# Nanobody substitutions at a helical surface of a HigA antitoxin

A surface of aromatic and aliphatic side chains edged by polar groups poses a double problem: a binder must cover the nonpolar part closely without stranding the polar groups away from water or a partner. The site examined here, on a HigA family addiction module antitoxin from the Terrabacteria group, was such a surface, and the binder was a nanobody (VHH). All structures and binding effects were model predictions, and experiments might show otherwise.

Target sequence (possibly one domain of the protein): MHIAYRLAKEIHIPQSRISDILSGERGITADTAMRFAMYFGTTPQFWLNIQNQYDLDMLKVSGKIVNMSDIRPYNLMQG

Starting nanobody: QVQLQESGGGLVQAGGSLRLSCTYSGQTDSIKGAGWFRQAPGKERETVATILIETGGTQYADAVKGRFTISRDNAKDTVYLEMNSLKPEDTAVYYCASFSLSPRVGTLVNWGQGTQVTVSS

Computed backbone of the complex, before any changes:
């Protein structure tokens, strides 16, 4: 039994959206977070927070933070 | 893959306490959320509590607020449910669940096998 197919049918979205989320090609929107919340009995905030933590993990693993090394903190005491 | 194993269920008198444990194994660094759910005979499965693994943020069903506490020990890959002031209506099979967006896990939600909690009057 295909869990992604069943989930997509039950929450009324295309199976490709579920597949793209699981593959990392698509993020969870507020609409999708609400649908997940209704189906799994969570809050939509729970899913959006999970998305945020996953995105930060992927940024760290990707090595892209090295490209940000020249960003200097804003000095509020001078402004 | 992620596997979940619940423990700590049993028979307890009304007013009593139990602590459920859920240990996850496999690709555990990919788990970003966890929760406890329950299903009583003849009822739909319902959410009891959820927790964000990295921040510790929690949410509870109204029926259990003030009596149940979800917590995690990330070093042990374990989530707990402390259940106090138990009532007969808390009788259910309790399921642990993990939540992930990682392609390595391949599913949004993984479920444990369940542990029976029976609260007698």
């Amino acid at each position: 039994m295909h869990i992604a197919y069943r989930l997509a049918k039950e929450i009324h979205i295309p199976q490709s959206r579920i597949s793209d989320i699981l593959s990392g090609e698509r993020g969870i929107t507020a609409d999708t977070a609400m649908r997940f919340a209704m189906y799994f009995g969570t809050t939509p905030q729970f899913w959006l927070n999970i998305q945020n933590q996953y995105d930060l993990d992927m940024l760290k693993v990707s090595g892209k933070i090295v490209n940000m090394s020249d960003i200097r903190p804003y000095n509020l005491m001078q402004g | 893959q992620v596997q979940l194993q619940e423990s700590g269920g049993g028979l307890v008198q009304a007013g009593g306490s139990l602590r459920l444990s859920c240990t996850y194994s496999g690709q555990t660094d990919s788990i970003k959320g966890a929760g406890w759910f329950r299903q009583a005979p003849g009822k739909e499965r319902e959410t009891v509590a959820t927790i964000l693994i990295e921040t510790g943020g929690t949410q509870y069903a109204d029926a259990v607020k003030g009596r149940f506490t979800i917590s995690r020990d990330n070093a042990k890959d374990t989530v707990y449910l402390e259940m106090n002031s138990l009532k007969p209506e808390d009788t259910a099979v309790y399921y642990c669940a993990s939540f992930s967006l990682s392609p390595r896990v391949g599913t949004l939600v993984n479920w444990g096998q369940g542990t029976q909690v029976t609260v007698s009057s």

Numbering was sequential along each chain and followed no antibody scheme. Initially, the binder's CDR3 loop covered target Leu22, Phe36, Phe40, Phe46, Trp47, Ile50 and Tyr54. CDR2 lay against target Thr43, Phe46, Asn49 and Gln53, and CDR1 reached target Asp57. Each mutant was made from, and compared with, the best design to that point, called the working design.

## 1. S102F+L108V

With S102F+L108V, the binder ended up with far weaker predicted binding. Binder Leu108 had rested against target Leu22, Phe36 and Trp47, while Ser102 only grazed target Leu22 and Tyr54. The mutant could not be placed reliably. Valine may have been too short or phenylalanine too bulky, and the starting design was kept.

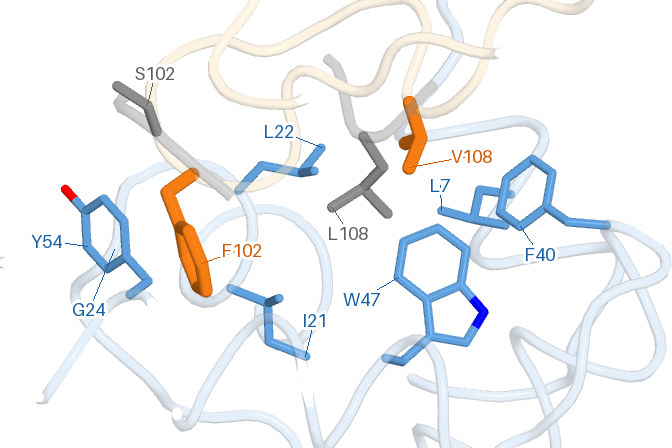
S102F+L108V near target Leu22, Phe40, Trp47 and Tyr54, with old side chains in gray, new ones in orange and target residues in blue. Only one of the repeated predictions is pictured each time, with dashes for its possible hydrogen bonds; a bond that most other predictions lack is treated as absent in the text.

## 2. R104K

Following R104K, the binder was predicted to bind about as strongly as before. Neither arginine nor lysine at this CDR3 position made lasting contact with the target, and the positive charge was preserved. The substitution was not adopted.

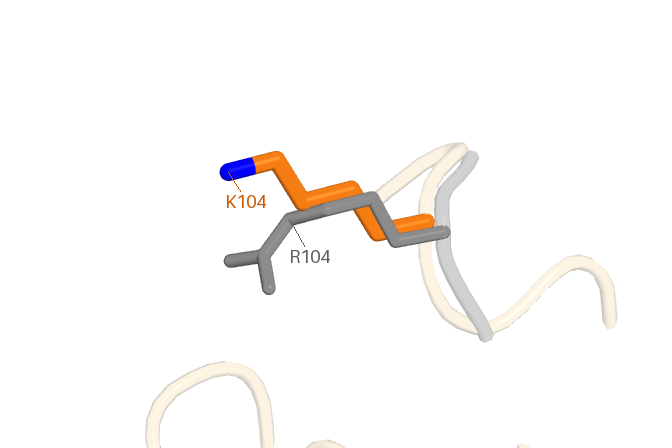
R104K, with no target residue close enough to be drawn.

## 3. K32Y

Given K32Y, the binder was expected to bind better. In CDR1, Lys32 had touched target Ile50 and Gln53 and formed a salt bridge with Asp57. Tyrosine kept these partners, now hydrogen bonding to Asp57, and added target Tyr54. A ring tipped with a hydroxyl plausibly suited this boundary between nonpolar and charged surface. The close approach of like charges between binder Glu54 and target Asp57 also disappeared. This mutant became the working design.

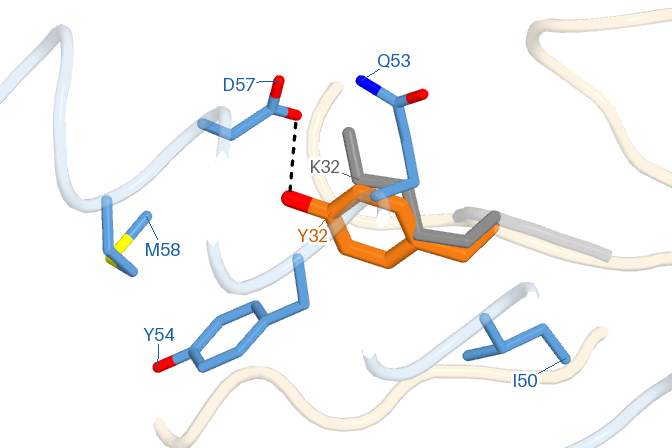
K32Y beside target Ile50, Gln53, Tyr54 and Asp57.

## 4. T50I+P103I

Model output for T50I+P103I indicated impaired binding. In CDR2, the new Ile50 kept threonine's contact with target Phe46 and added Thr42. In CDR3, Ile103 gained packing and a backbone hydrogen bond with target Leu22 but lost proline's contact with target Tyr54. Binder framework residue Thr47 also lost its hydrogen bond to the target Phe40 backbone and its packing against Gly41. These losses may have outweighed the gains, and neither substitution was kept.

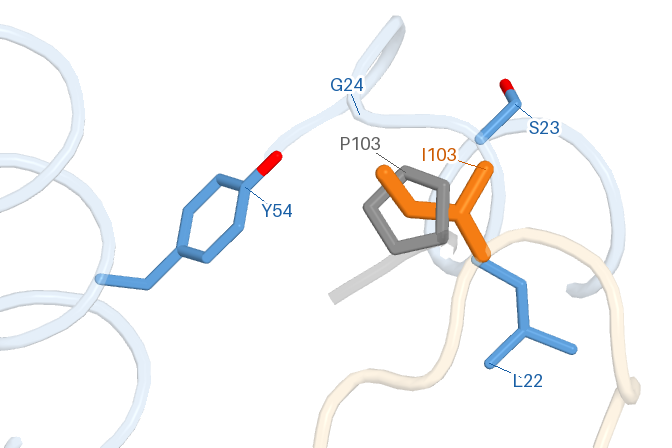
P103I beside target Leu22, Ser23, Gly24 and Tyr54.

## 5. L52R+F99Y

With L52R+F99Y, the modelled binder bound far less avidly. Binder Leu52 had covered target Phe46 and Asn49, and binder Phe99 had met target Phe46 and Trp47. No dependable complex emerged. A charge or a hydroxyl beside these aromatic rings would probably be costly to bury, though neither was tested alone.

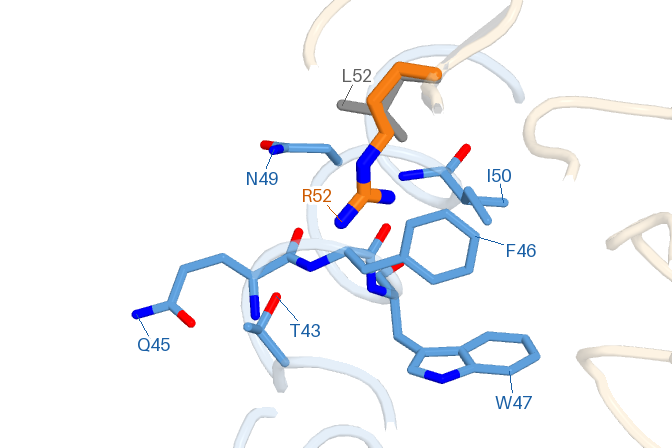
L52R, laid onto the earlier design's pose, near target Thr43, Phe46, Asn49 and Ile50.

## 6. I51F+E54M+T107F

As for I51F+E54M+T107F, predicted binding ended up far worse. Binder Ile51 and Thr107 had only brushed target Phe46 and Leu22, respectively, while binder Glu54 lay against target Gln53. The mutant's orientation was uncertain, and these modest earlier contacts did not explain the loss.

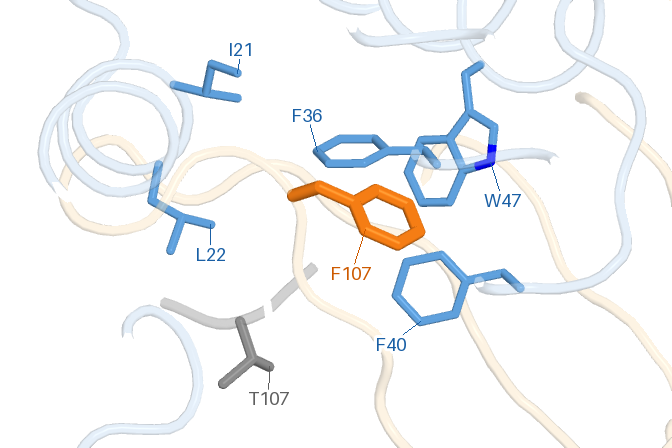
T107F, laid onto the earlier design's pose, near target Ile21, Leu22, Phe36 and Trp47.

## 7. S30G+I53W

Following S30G+I53W, computed binding was much weaker. Neither Ser30 in CDR1 nor Ile53 in CDR2 had consistently touched the target, and the mutant had no reliable placement, so contacts offered no explanation. An indirect effect on loop shape was possible.

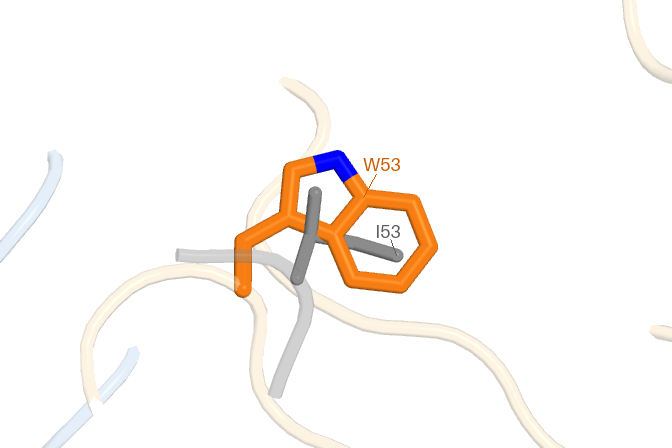
I53W, laid onto the earlier design's pose, with no target residue close enough to be drawn.

## 8. G106D+L108Y

Given G106D+L108Y, the binder was expected to bind far worse. Binder Gly106 had skimmed target Leu22, and Leu108 had sat among target Leu22, Phe36 and Trp47. The new contacts could not be established. Aspartate may have brought charge too near this hydrophobic patch, or tyrosine may have fitted poorly in leucine's place.

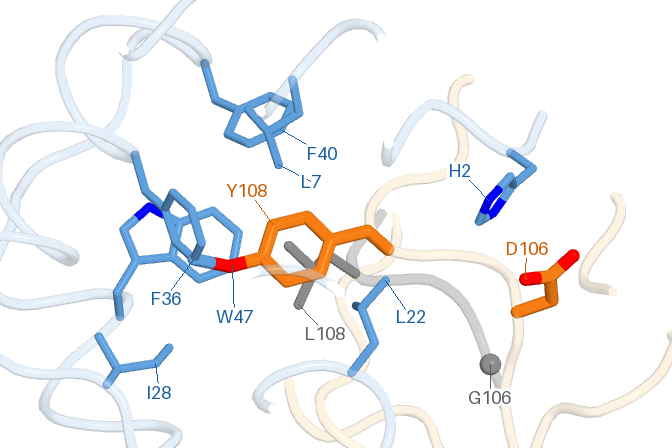
G106D+L108Y near target Leu7, Leu22, Phe36, Phe40 and Trp47.

## 9. Y32S+G33A+L108Y

For Y32S+G33A+L108Y, the model reported greatly impaired binding, with no trustworthy geometry. Serine was probably too short to span target Ile50, Gln53, Tyr54 and Asp57 as binder Tyr32 had. Alanine added a methyl group near target Phe46 and Ile50, and binder Leu108 was again replaced. Any of these could have contributed.

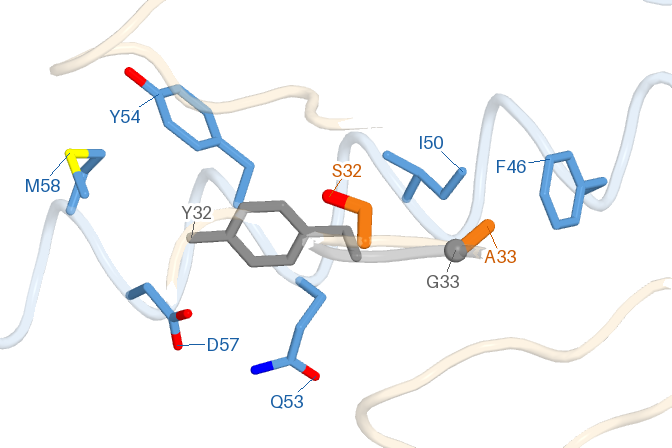
Y32S+G33A, laid onto the earlier design's pose, near target Phe46, Ile50, Tyr54 and Asp57.

## 10. V109W

With V109W, the binder was predicted to bind far less avidly. Val109 in CDR3 had rested on target Phe40, and the mutant found no well-defined position on the target. The much larger indole ring apparently could not be accommodated among its neighbours in this design.

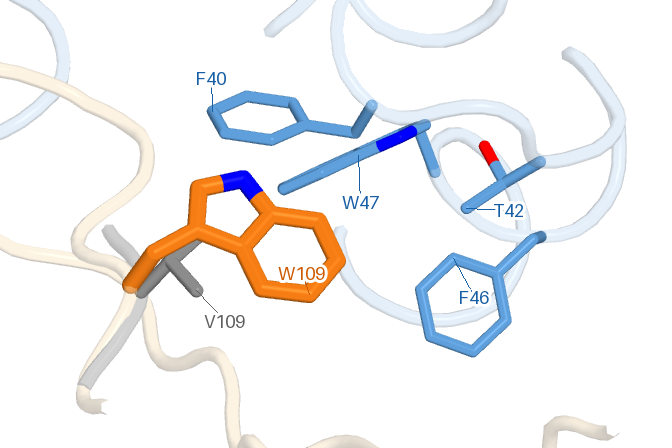
V109W, laid onto the earlier design's pose, near target Phe40, Thr42, Phe46 and Trp47.

## 11. G33D+I51F+L101I

As for G33D+I51F+L101I, modelled binding ended up much poorer. Binder Leu101 had reached target Ile28, Ile50, Gln51 and Tyr54, while binder Gly33 and Ile51 lay just beside target Phe46. Without a reliable complex the cause remained open, but a carboxylate beside nonpolar surface and altered branching at position 101 were both candidates.

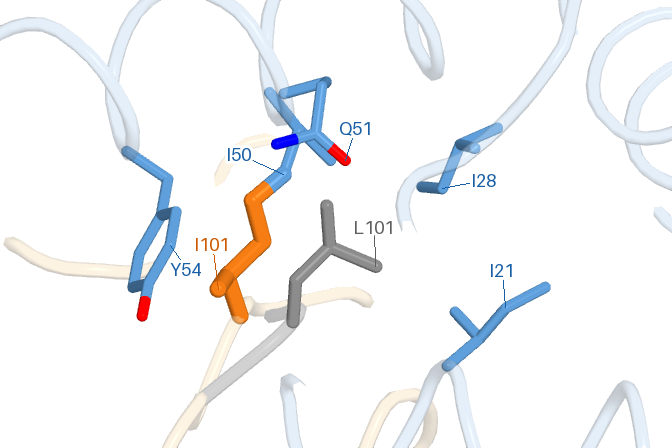
L101I among target Ile28, Ile50, Gln51 and Tyr54.

## 12. F99L+L101Q+V109I

Following F99L+L101Q+V109I, the binder was computed to bind much more weakly, in no settled orientation. The original CDR3 residues had together covered target Ile28, Phe40, Phe46, Trp47, Ile50 and Tyr54. The glutamine amide was the sharpest chemical departure and may have been hard to bury, but its effect was not isolated. The working design still carried only K32Y.

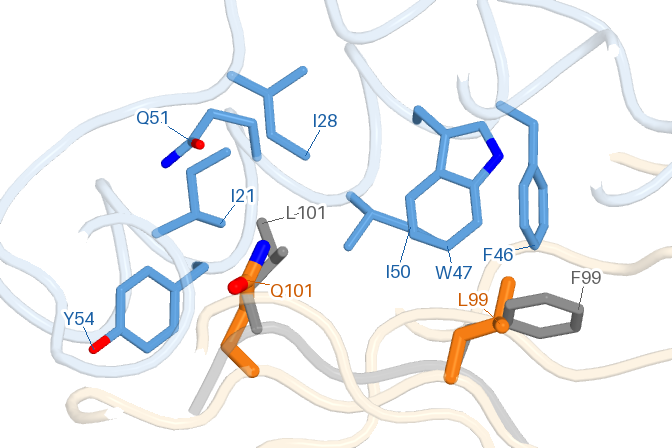
F99L+L101Q, laid onto the earlier design's pose, near target Ile28, Phe46, Trp47, Ile50 and Tyr54.

## 13. F99V+R104K

Given F99V+R104K, the binder was expected to bind better. Binder Val99 retained contact with target Phe46 and Trp47 and added Ile50, although binder Leu101 lost touch with target Ile28 and Gln51. Binder Lys104 stayed clear of the target and had been neutral in mutant 2, so F99V was the likelier cause. The compact valine perhaps let CDR3 settle more comfortably against the aromatic rings. Both substitutions entered the working design.

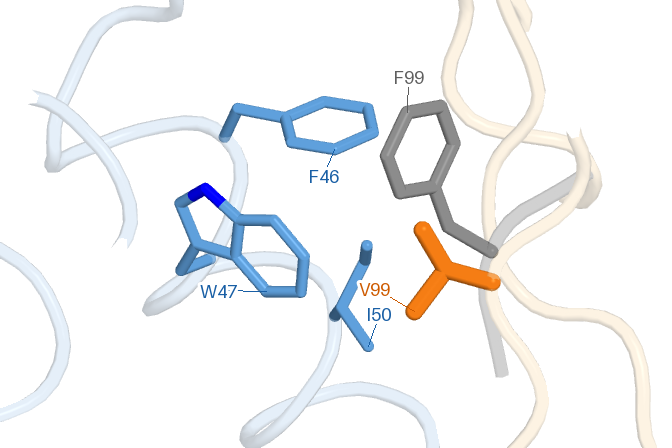
F99V beside target Phe46, Trp47 and Ile50.

## 14. E54H+G106H+V109W

Model output for E54H+G106H+V109W showed improved binding. Binder His54 touched target Gln53, as glutamate had. Where glycine had scarcely made contact, His106 lay against target Leu22, Gly24 and Tyr54 and formed a backbone-to-backbone hydrogen bond with Leu22. Binder Trp109 extended from target Phe40 to Phe46 and Trp47, and binder Ser102 gained a backbone hydrogen bond with target Tyr54.

All three substitutions were carried forward, although this mutant could not apportion the credit. The contrast with mutant 10 suggested that tryptophan depended on its surroundings. Shrinking binder Phe99, which had touched the same two target rings, may have made room for it.

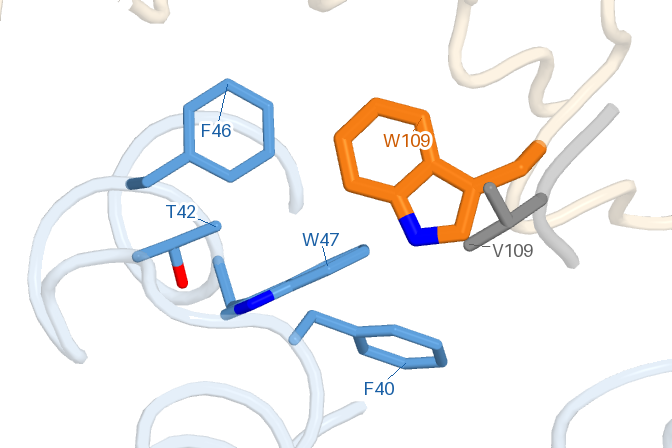
V109W beside target Phe40, Thr42, Phe46 and Trp47.

## 15. G33Y

With G33Y, the modelled binder bound far less avidly and could not be positioned with confidence. Gly33 in CDR1 had lightly touched target Phe46 and Ile50. Mutants containing alanine or aspartate here had also fared badly, albeit with other substitutions, suggesting that there was little room for a side chain.

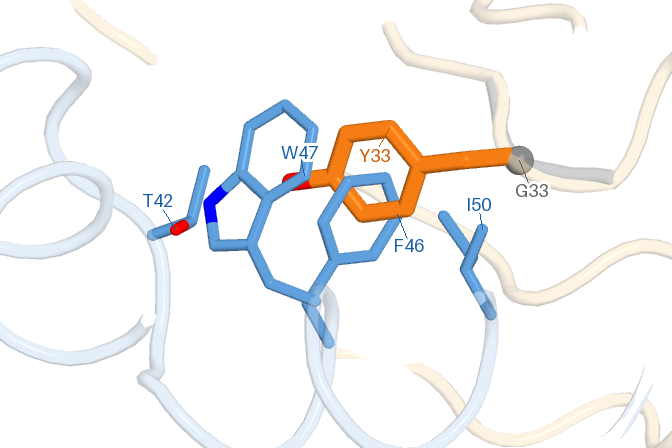
G33Y, laid onto the earlier design's pose, near target Thr42, Phe46, Trp47 and Ile50.

## 16. H106G

As for H106G, predicted binding ended up far weaker. Glycine merely grazed target Leu22, giving up the backbone hydrogen bond and the packing against target Leu22, Gly24 and Tyr54. Binder Ser102 also lost its hydrogen bond to target Tyr54, while binder Pro103 gained contact with target Ser23. This single reversion isolated His106 as important, probably because it both covered target surface and held CDR3 in register. Histidine was retained.

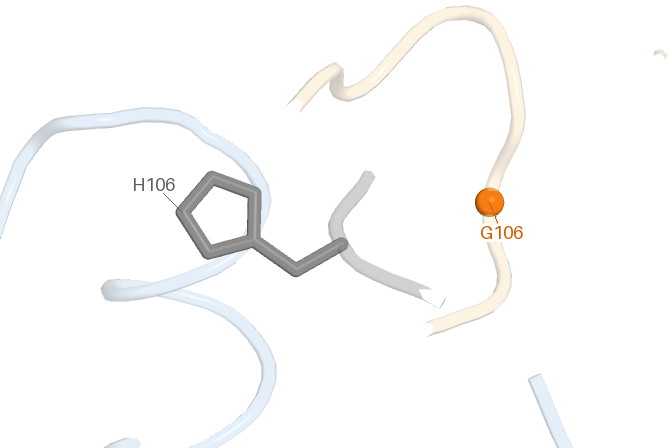
H106G, with the old binder laid onto the new pose and no target residue close enough to be drawn.

## 17. Q59S

Following Q59S, computed binding was about as strong as before. Gln59 in CDR2 had leaned on target Thr43, which the shorter serine hardly reached. That contact seemed to contribute little, and the working design was unchanged.

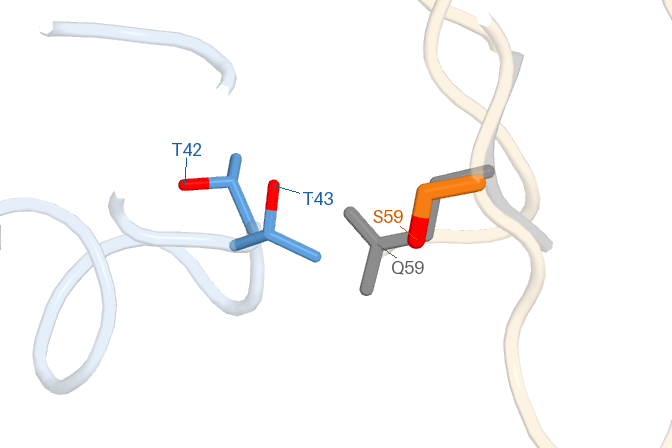
Q59S near target Thr42 and Thr43.

## 18. Y32R+T107S+W109V

Given Y32R+T107S+W109V, the binder was expected to bind far worse. Binder Arg32 formed a salt bridge with target Asp57 and a backbone hydrogen bond with Gln53, and still touched Ile50 and Tyr54. Binder Ser107 only brushed the target. Binder Val109 kept target Phe40 but lost Phe46 and Trp47, binder His106 let go of target Leu22, and the hydrogen bond between binder Ser102 and target Tyr54 disappeared. The salt bridge and new CDR3 contacts with target Ile21 and Leu22 apparently did not compensate, and the mutant was set aside.

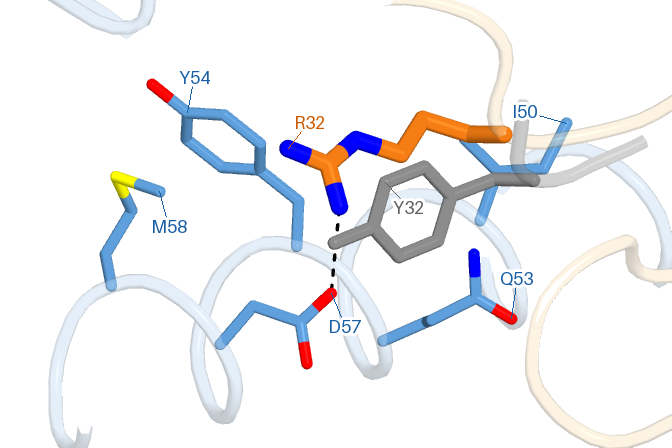
Y32R beside target Ile50, Gln53, Tyr54 and Asp57.

## 19. T107I+L108V

For T107I+L108V, the model reported greatly impaired binding. Binder Ile107 gained contact with target Leu22 and Ile28, but Val108 made no lasting contact where leucine had met target Leu22, Phe36, Phe40 and Trp47. Binder Leu52 and Trp109 also parted from target Ile50 and Phe46, respectively. As in mutant 1, valine was probably too short for this patch, although it was never tested alone. Neither substitution was kept.

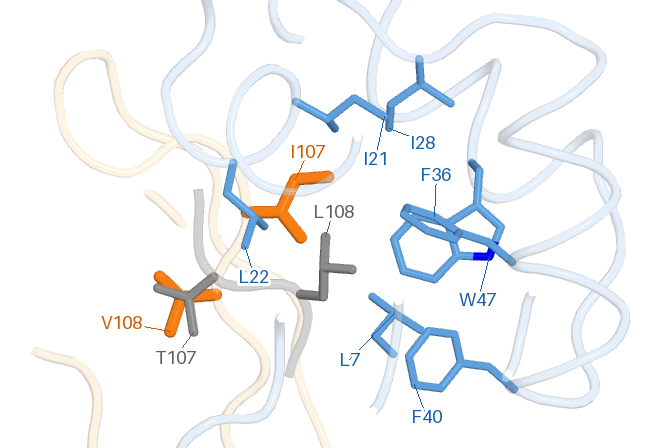
T107I+L108V near target Leu22, Ile28, Phe36, Phe40 and Trp47.

## Final design and preferences of the site

The best design was mutant 14, which carried K32Y+E54H+F99V+R104K+G106H+V109W. It was predicted to bind far better than the starting nanobody, through a confidently modelled interface.

Final sequence: QVQLQESGGGLVQAGGSLRLSCTYSGQTDSIYGAGWFRQAPGKERETVATILIHTGGTQYADAVKGRFTISRDNAKDTVYLEMNSLKPEDTAVYYCASVSLSPKVHTLWNWGQGTQVTVSS

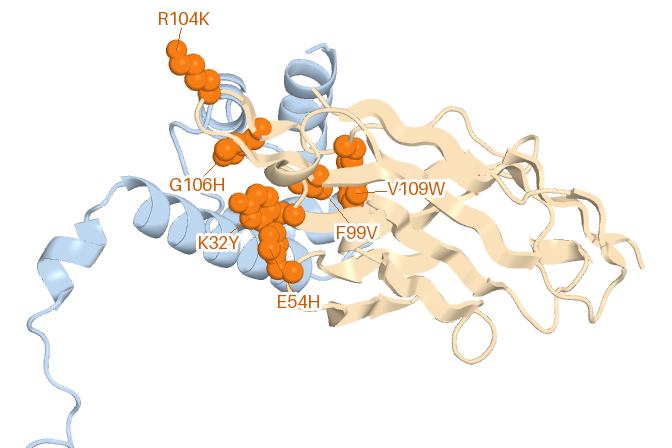
The whole final complex, with the target in pale blue, the binder in pale orange and side chains that differ from the start as orange spheres.

The predictions favored a closely fitted hydrophobic core supplied mainly by CDR3. Leucine at binder position 108 reached target Leu22, Phe36, Phe40 and Trp47, and leucine at 101 covered target Ile50 and Tyr54. Compact valine at 99 suited target Phe46 and Trp47, and tryptophan at 109 was accommodated only in designs that also had this valine. Binder Thr50 and Leu52 added cover over target Phe46.

At the edges, the predictions favored rings that combined packing with hydrogen bonding: tyrosine at 32 toward target Asp57, and histidine at 106, whose backbone paired with that of target Leu22. Single substitutions supported both. Binder Thr47 hydrogen bonded to the target backbone at Phe40 and Gly41, whereas positions 59 and 104 tolerated the changes tried.

The predictions disfavored a large side chain in place of binder Gly33. Less certainly, because the evidence came from combined substitutions, they also disfavored shortening or enlarging Leu108, placing polar or charged groups at 52, 99 or 101, and gaining new contacts at the expense of established packing and backbone hydrogen bonds.